User: What chemical problem does a nanobody face on the lysozyme inhibitor LprI-like N-terminal domain-containing protein from Oceanospirillales?

Reply: The site is a helical surface where acidic and basic side chains mingle with hydrophobic ones. A binder has to cover the greasy parts while compensating any polar groups it pulls out of water. All structures and binding effects here are computed, so they may be mistaken.

User: These are the sequences, numbered sequentially along each chain, not by an antibody scheme.

Target: MTNCTNVALAEWDDELNRIYRELRLQLGEGARDSLLIAQRKWIEYKEAEIQNINAIYGSLDGTMYIPMRANAILTITKSRTLELKSYLALVSK

Starting nanobody: QVQLVESGGGLVQAGGSLRLSCAASGFIFSIDKMAWYRQAPGKEREWVAAIYSSGGSTKYADSVKGRFTISRDNAKNTVYLQMNSLKPEDTAVYYCYVQYATSYWGQGTQVTVSA

This is the structural model for those sequences.
């Protein structure tokens, strides 16, 4: 579980960093400030949601929940990456 | 690839000082938030200090105010924790934490304060 999951997490973190950088380059100063604040709040959400996911899956027995928990955590970063990617596509027209 | 490398931990007697460093690599732009957390055996990880890139704003946990100083070198993306007047209750693994597009944790460095 851990090596494949850790690789996927690192790949989505790298893509998020790339998209975030590109979006900041396309935005004016005011929008960059708004994006920074939004990203701070998203990180706070991510950290709290991981604890929520851990609490939910920690109450469950069975090995089938191990990959489900890992996928739930991965999806947090994947979803944000795709969201910022859509913003980048919009402002790059 | 993003990597955080902590250093500067060790064994020190009560009343002594240590300076922790954390070098962040794999970033092109300045990191927004850099922080230190610590975890003592059998306890939850707790926040210690934080510093933001713009304005140099710093914040400290009440338990370390006046004794610890956080600082950063933005050109090197390195954060420091100067720990003075150390007490045995400061004994913990100290973790570097940074926020950029997402959050990152270091592997930790052990600080042990003996009576």
């Amino acid at each position: 579980m851990t090596n494949c999951t850790n690789v996927a997490l690192a790949e989505w973190d790298d893509e998020l960093n790339r998209i975030y950088r590109e979006l900041r380059l396309q935005l004016g100063e005011g929008a960059r400030d708004s994006l920074l604040i939004a990203q701070r709040k998203w990180i706070e959400y991510k950290e709290a949601e991981i604890q929520n996911i851990n609490a939910i899956y920690g109450s469950l027995d069975g090995t089938m929940y191990i990959p489900m928990r890992a996928n739930a955590i991965l999806t947090i970063t994947k979803s944000r990456t795709l969201e910022l990617k859509s913003y980048l596509a919009l402002v790059s027209k | 690839q993003v990597q955080l490398v902590e250093s500067g931990g060790g064994l020190v007697q009560a009343g002594g000082s240590l300076r922790l460093s954390c070098a962040a690599s794999g970033f092109i732009f300045s990191i927004d938030k850099m922080a230190w957390y610590r975890q003592a055996p059998g306890k939850e990880r707790e926040w210690v200090a934080a510093i933001y890139s713009s304005g140099g704003s710093t914040k400290y946990a009440d338990s370390v105010k006046g004794r610890f100083t956080i600082s950063r070198d933005n050109a090197k993306n390195t954060v420091y924790l100067q720990m003075n007047s150390l007490k045995p209750e400061d004994t913990a693994v100290y973790y570097c934490y940074v926020q950029y597009a997402t959050s990152y944790w270091g592997q930790g460095t052990q600080v042990t304060v003996s009576a």

What does the mutation Thr102Pro do in the binder's CDR3?

Reply: It is expected to reduce affinity sharply. Thr102 lies against the target's Asp13 and Trp42 and hydrogen-bonds to Lys46, whereas the proline candidate has no reliable pose. Proline removes the backbone NH and restricts the loop, which may distort it.

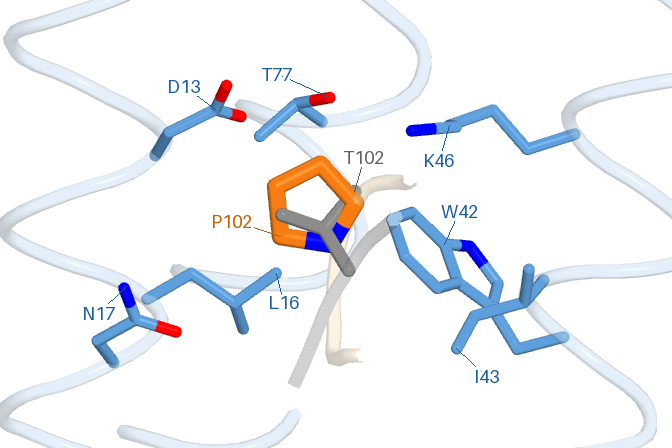
Thr102Pro overlaid on the earlier pose near Asp13, Trp42 and Lys46, with the old side chain gray, the new one orange and target residues blue. Only one of the repeated predictions is pictured each time, with dashes for its possible hydrogen bonds; the text counts only contacts that most of the models share.

User: And Ala101Phe, next door?

Reply: Predicted affinity falls steeply. Ala101 nestles against the target's Leu16, Asn17 and Tyr20, its backbone bonded to Gln39. Phenylalanine yields no dependable placement, probably because the ring has no room.

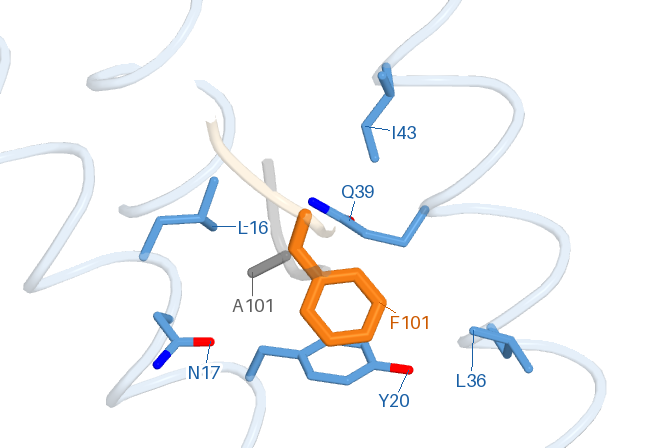
Ala101Phe with the target's Leu16, Asn17, Tyr20 and Gln39.

User: What about Tyr104Arg, further along CDR3?

Reply: It is predicted to be harmless, with no clear gain. A hydrogen bond to the target's Asn17 gives way to salt bridges with Asp13 and Asp14. Binder residues 101 and 102 gain contacts, but 102 and 103 lose their bonds to the target's Lys46, so the changes may cancel. The starting design stays.

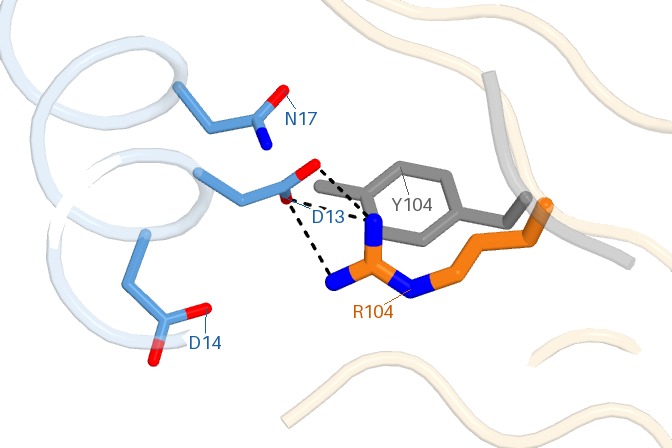
Tyr104Arg beside the target's Asp13, Asp14 and Asn17.

User: How does Ala101Asn fare?

Reply: It is predicted to be very harmful. Alanine's snug contacts are replaced by no convincing pose. Polar asparagine fares like phenylalanine, suggesting that size is the obstacle.

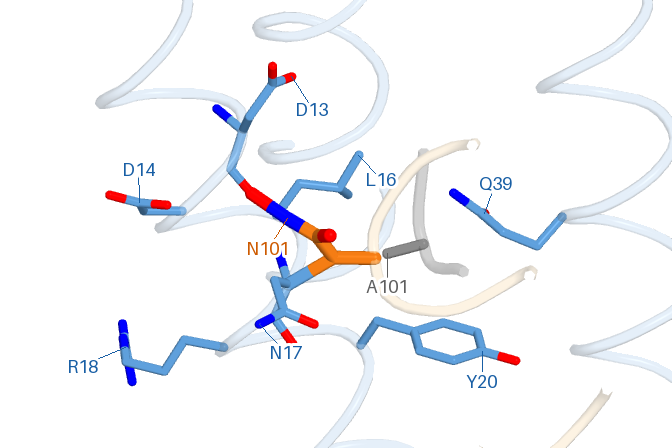
Ala101Asn among the target's Leu16, Asn17, Tyr20 and Gln39.

User: What about Ile28Thr+Tyr100Leu?

Reply: Predicted affinity falls. Ile28 in CDR1 rests on the target's Arg21, and Tyr100 in CDR3 on Asn17 and Tyr20; after the swap, the binding mode is uncertain. Both side chains shrink, perhaps costing packing, but neither can be blamed individually.

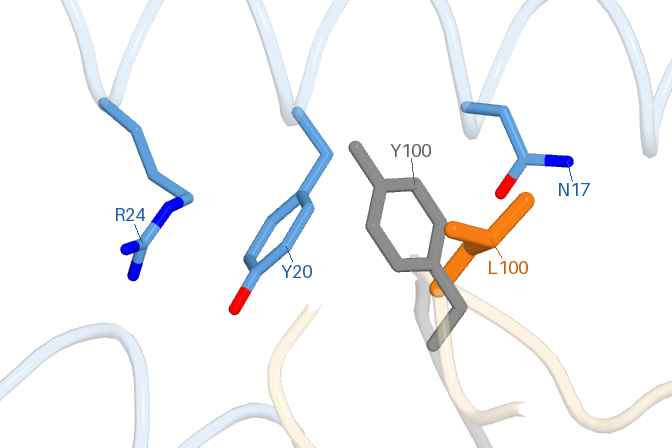
Tyr100Leu near the target's Asn17, Tyr20 and Arg24.

User: And Ile28Phe?

Reply: This is expected to enhance affinity. Both residues touch the target's Arg21, but a flat ring may suit arginine's long chain and planar, charged tip better. This candidate becomes the best design so far.

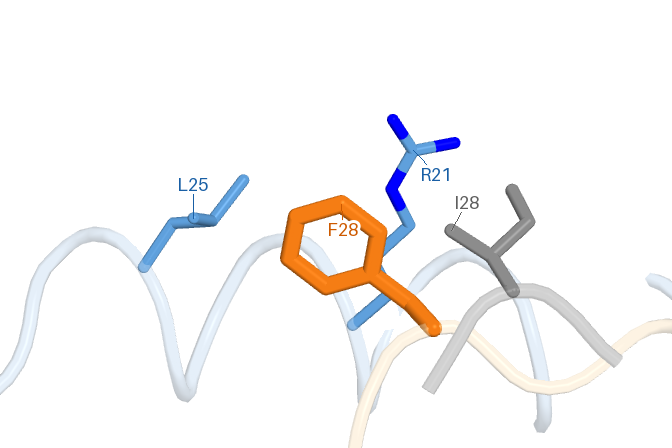
Ile28Phe beside the target's Arg21 and Leu25.

User: What happens with Asp32Glu in CDR1?

Reply: Predicted affinity drops heavily. Asp32 forms a salt bridge with the target's Arg40 and touches Leu36, while glutamate leaves the pose unresolved. The charge is unchanged, so the extra methylene probably misplaces it.

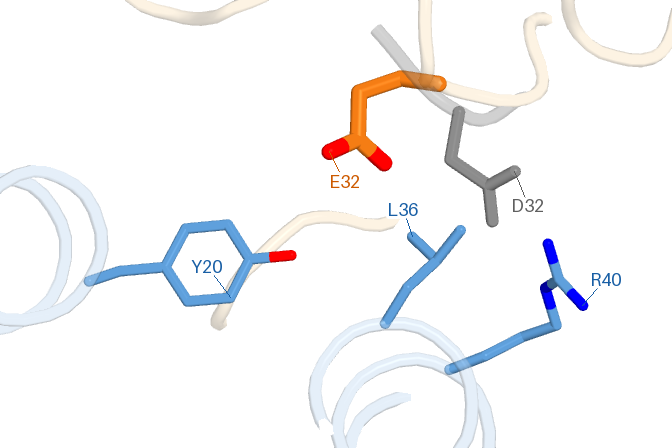
Asp32Glu overlaid on the earlier pose, with the target's Tyr20, Leu36 and Arg40.

User: And Phe29Tyr, in the same loop?

Reply: Predicted affinity rises. In the best design so far, Phe29 only grazes the target's Arg21, Arg24 and Leu25; tyrosine settles against Asn17 and Arg21. Its hydroxyl may suit these polar surroundings, although no specific hydrogen bond appears. The mutation is kept.

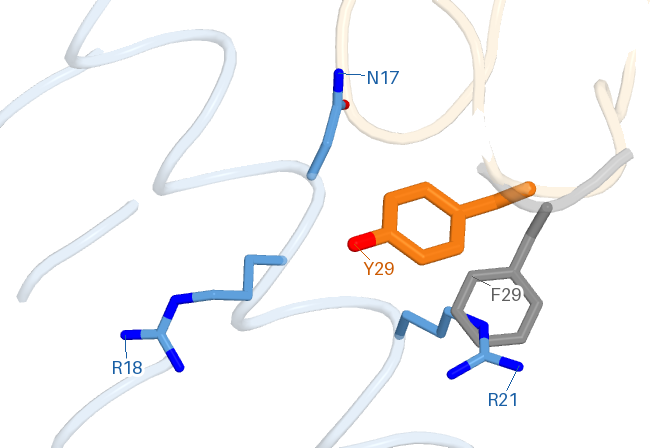
Phe29Tyr near the target's Asn17, Arg18 and Arg21, with the old binder overlaid on the new pose.

User: What does Tyr104Asp do?

Reply: It is expected to reduce affinity greatly. Tyrosine bonds to the target's Asn17, but aspartate gives no trustworthy complex. Repulsion from the target's Asp13 and Asp14 is plausible, given that arginine is tolerated here.

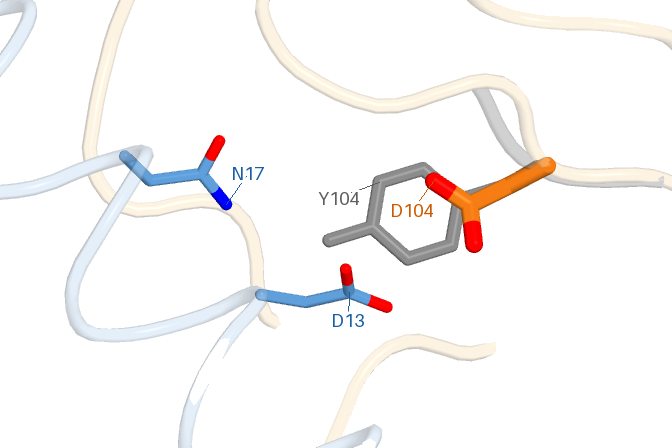
Tyr104Asp overlaid on the earlier pose beside the target's Asp13 and Asn17.

User: How about Ser103Ala in CDR3?

Reply: The mutation is predicted to be very harmful. Serine hydrogen-bonds to the target's Lys46 and Glu47, whereas alanine merely brushes Ile43 and Glu47. Losing the hydroxyl likely leaves those charges less well satisfied.

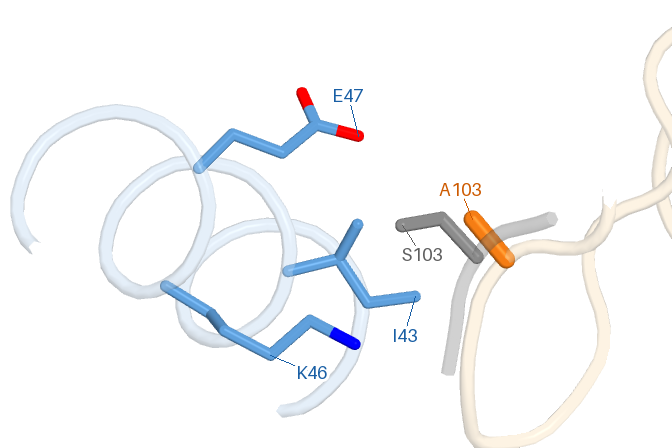
Ser103Ala with the target's Ile43, Lys46 and Glu47.

User: And Tyr100Asn?

Reply: Predicted affinity falls. The ring spreads across the target's Asn17, Tyr20 and Arg21, while asparagine only skims Asn17, Tyr20, Gln39 and Ile43. As the leucine candidate also suggests, a broad aromatic face seems useful here.

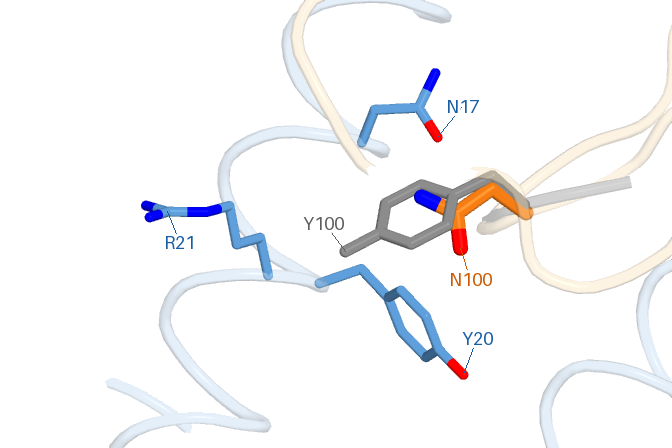
Tyr100Asn beside the target's Asn17, Tyr20 and Arg21.

User: What about Ser54Asp+Thr102Ala?

Reply: The pair is predicted to be helpful. Position 54 in CDR2 has no lasting target contact either way. Residue 102 stays against the target's Asp13 but trades its Lys46 bond for a backbone bond to Asn17. The binder's Tyr29 also reaches Arg18 and Ala101 packs against Gln39, while Ser103 loses its bond to Glu47. The loop may be reseating, though the credit cannot be divided. Both mutations are carried forward.

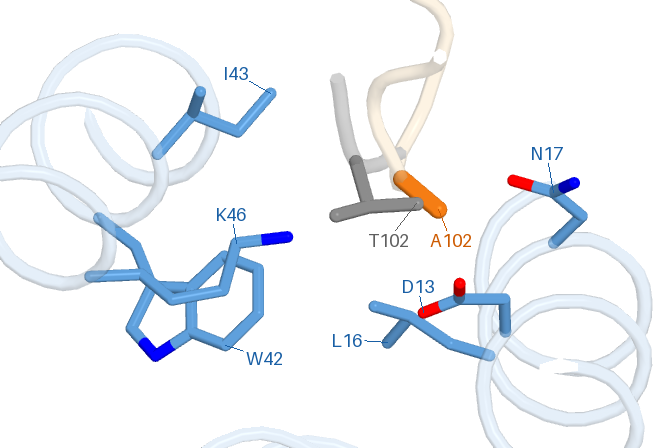
Thr102Ala with the target's Asp13, Asn17, Trp42 and Lys46.

User: What if Ala102Ser follows?

Reply: That is expected to reduce affinity. Serine bonds to the target's Lys46 but gives up Asp13 and Asn17. The binder's Ser103 regains bonds and Tyr97 packs against the target's Glu47, yet its Tyr29, Tyr52 and Tyr100 lose packing on the target's Arg18, Arg40 and Arg21, respectively. A hydroxyl here may draw the loop toward Lys46 at the expense of those contacts.

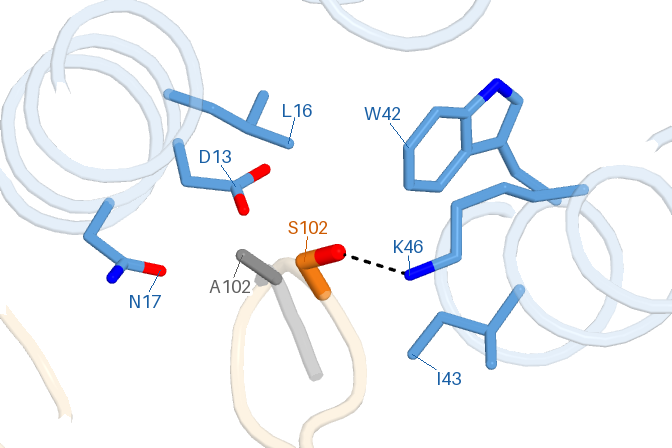
Ala102Ser near the target's Asp13, Asn17 and Lys46.

User: And Tyr97Lys, at the base of CDR3?

Reply: Predicted affinity rises. A hydrogen bond to the target's Glu47 becomes a salt bridge, and the complementary charge is the likely benefit. Lys97 joins the best design so far.

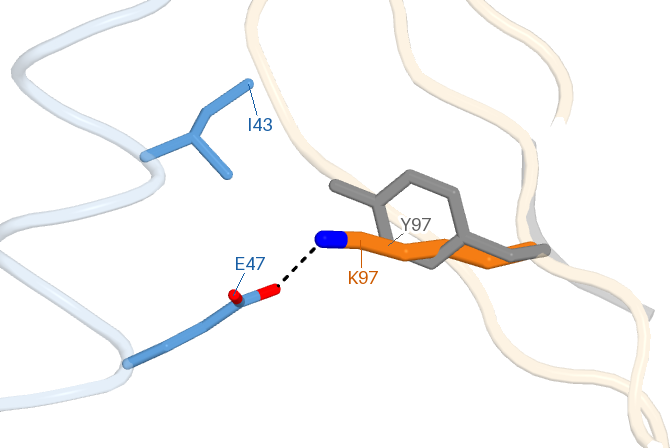
Tyr97Lys beside the target's Ile43 and Glu47.

User: How does Ala101Val fare?

Reply: It is expected to reduce affinity drastically. Alanine now fits against the target's Leu16, Tyr20 and Gln39, with backbone bonds to Asn17 and Gln39. Valine finds no credible pose, so even two added methyl groups appear too much.

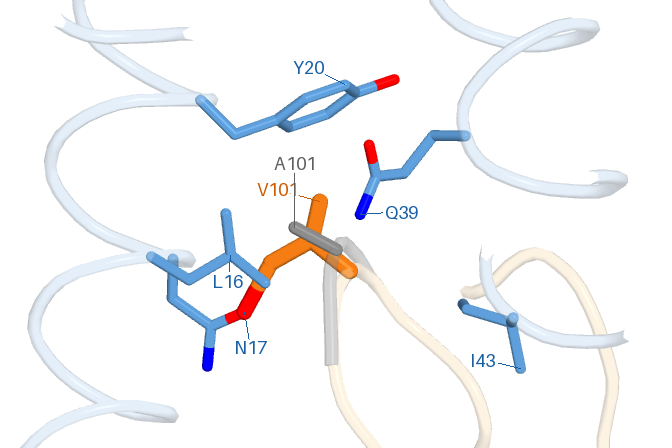
Ala101Val among the target's Leu16, Asn17, Tyr20 and Gln39.

User: What about Tyr29Lys+Ser53Tyr?

Reply: Together they are predicted to be harmful. Tyr29 covers the target's Asn17, Arg18 and Arg21, but lysine holds no contact, even as the binder's Phe28 picks up Asn17. Position 53 in CDR2 stays unengaged. Lysine may be repelled by the arginines, though its effect is not isolated.

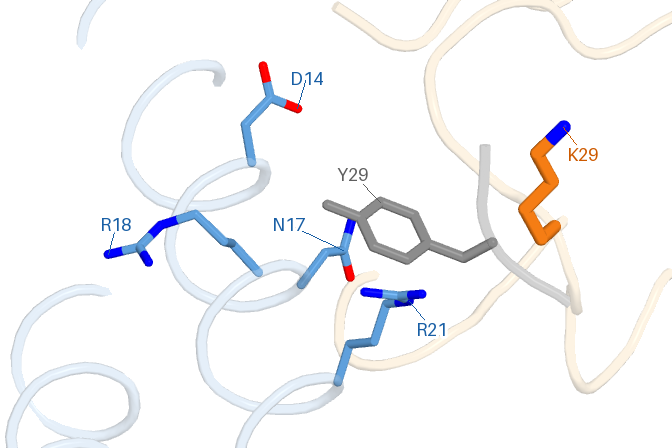
Tyr29Lys near the target's Asn17, Arg18 and Arg21.

User: And Gln99Leu in CDR3?

Reply: Predicted affinity plunges. Glutamine lies against the target's Ile43, while the leucine candidate cannot be placed with confidence. That contact does not explain the loss, since leucine would ordinarily suit an isoleucine neighbor.

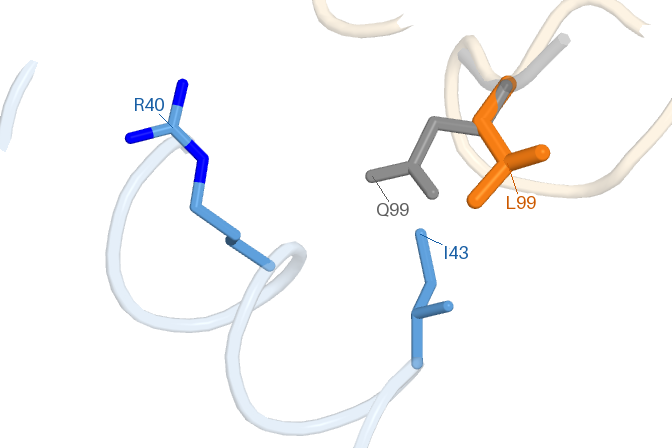
Gln99Leu beside the target's Arg40 and Ile43.

User: What does Ser53Tyr+Tyr104Phe do?

Reply: This candidate is expected to reduce affinity severely. Phe104 keeps tyrosine's contact with the target's Asp13 but loses the hydrogen bond to Asn17. The missing hydroxyl is a plausible cause. However, Ser53Tyr, again without steady contact, is never tried alone and may contribute.

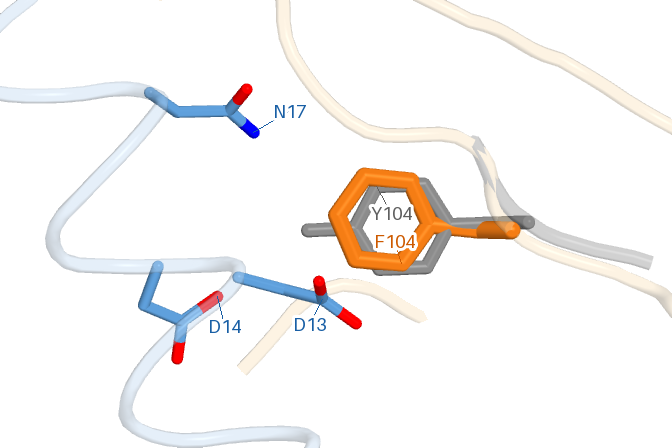
Tyr104Phe with the target's Asp13, Asp14 and Asn17.

User: Which design comes out best overall?

Reply: The one carrying Ile28Phe+Phe29Tyr+Ser54Asp+Tyr97Lys+Thr102Ala. Its predicted affinity is far above that of the start, and its interface is modelled with confidence.

Final nanobody: QVQLVESGGGLVQAGGSLRLSCAASGFFYSIDKMAWYRQAPGKEREWVAAIYSDGGSTKYADSVKGRFTISRDNAKNTVYLQMNSLKPEDTAVYYCKVQYAASYWGQGTQVTVSA

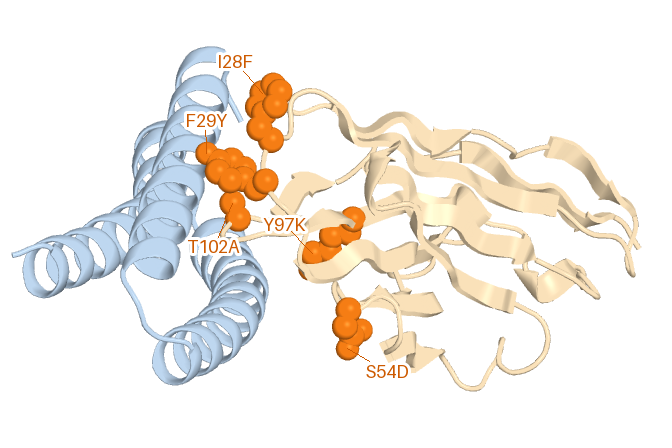
The final complex, with the target pale blue, the binder pale orange and the side chains that differ from the start as orange spheres.

User: So what does this target want from a binder?

Reply: The predictions favor a closely fitted CDR3. Alanine at binder position 101 sits against the target's Leu16, Tyr20 and Gln39, and alanine is preferred to serine at 102; both backbones bond to the target's Asn17. Binder tyrosines at 29 and 100 cover the area around the target's Asn17 and Arg21, while Tyr52 rests on Arg40. Two salt bridges complete the fit, from binder Asp32 to target Arg40 and from binder Lys97 to target Glu47.

They also favor a polar partner for the target at 104, either tyrosine or arginine, and glutamine at 99 against the target's Ile43. Phenylalanine at 28 and serine at 103 are preferred too, although neither holds a steady contact in the final model.

The changes they disfavor are anything larger than alanine at 101, proline at 102, a smaller side chain at 100, leucine at 99, a longer acid at 32, and negative charge at 104, beside the target's Asp13 and Asp14.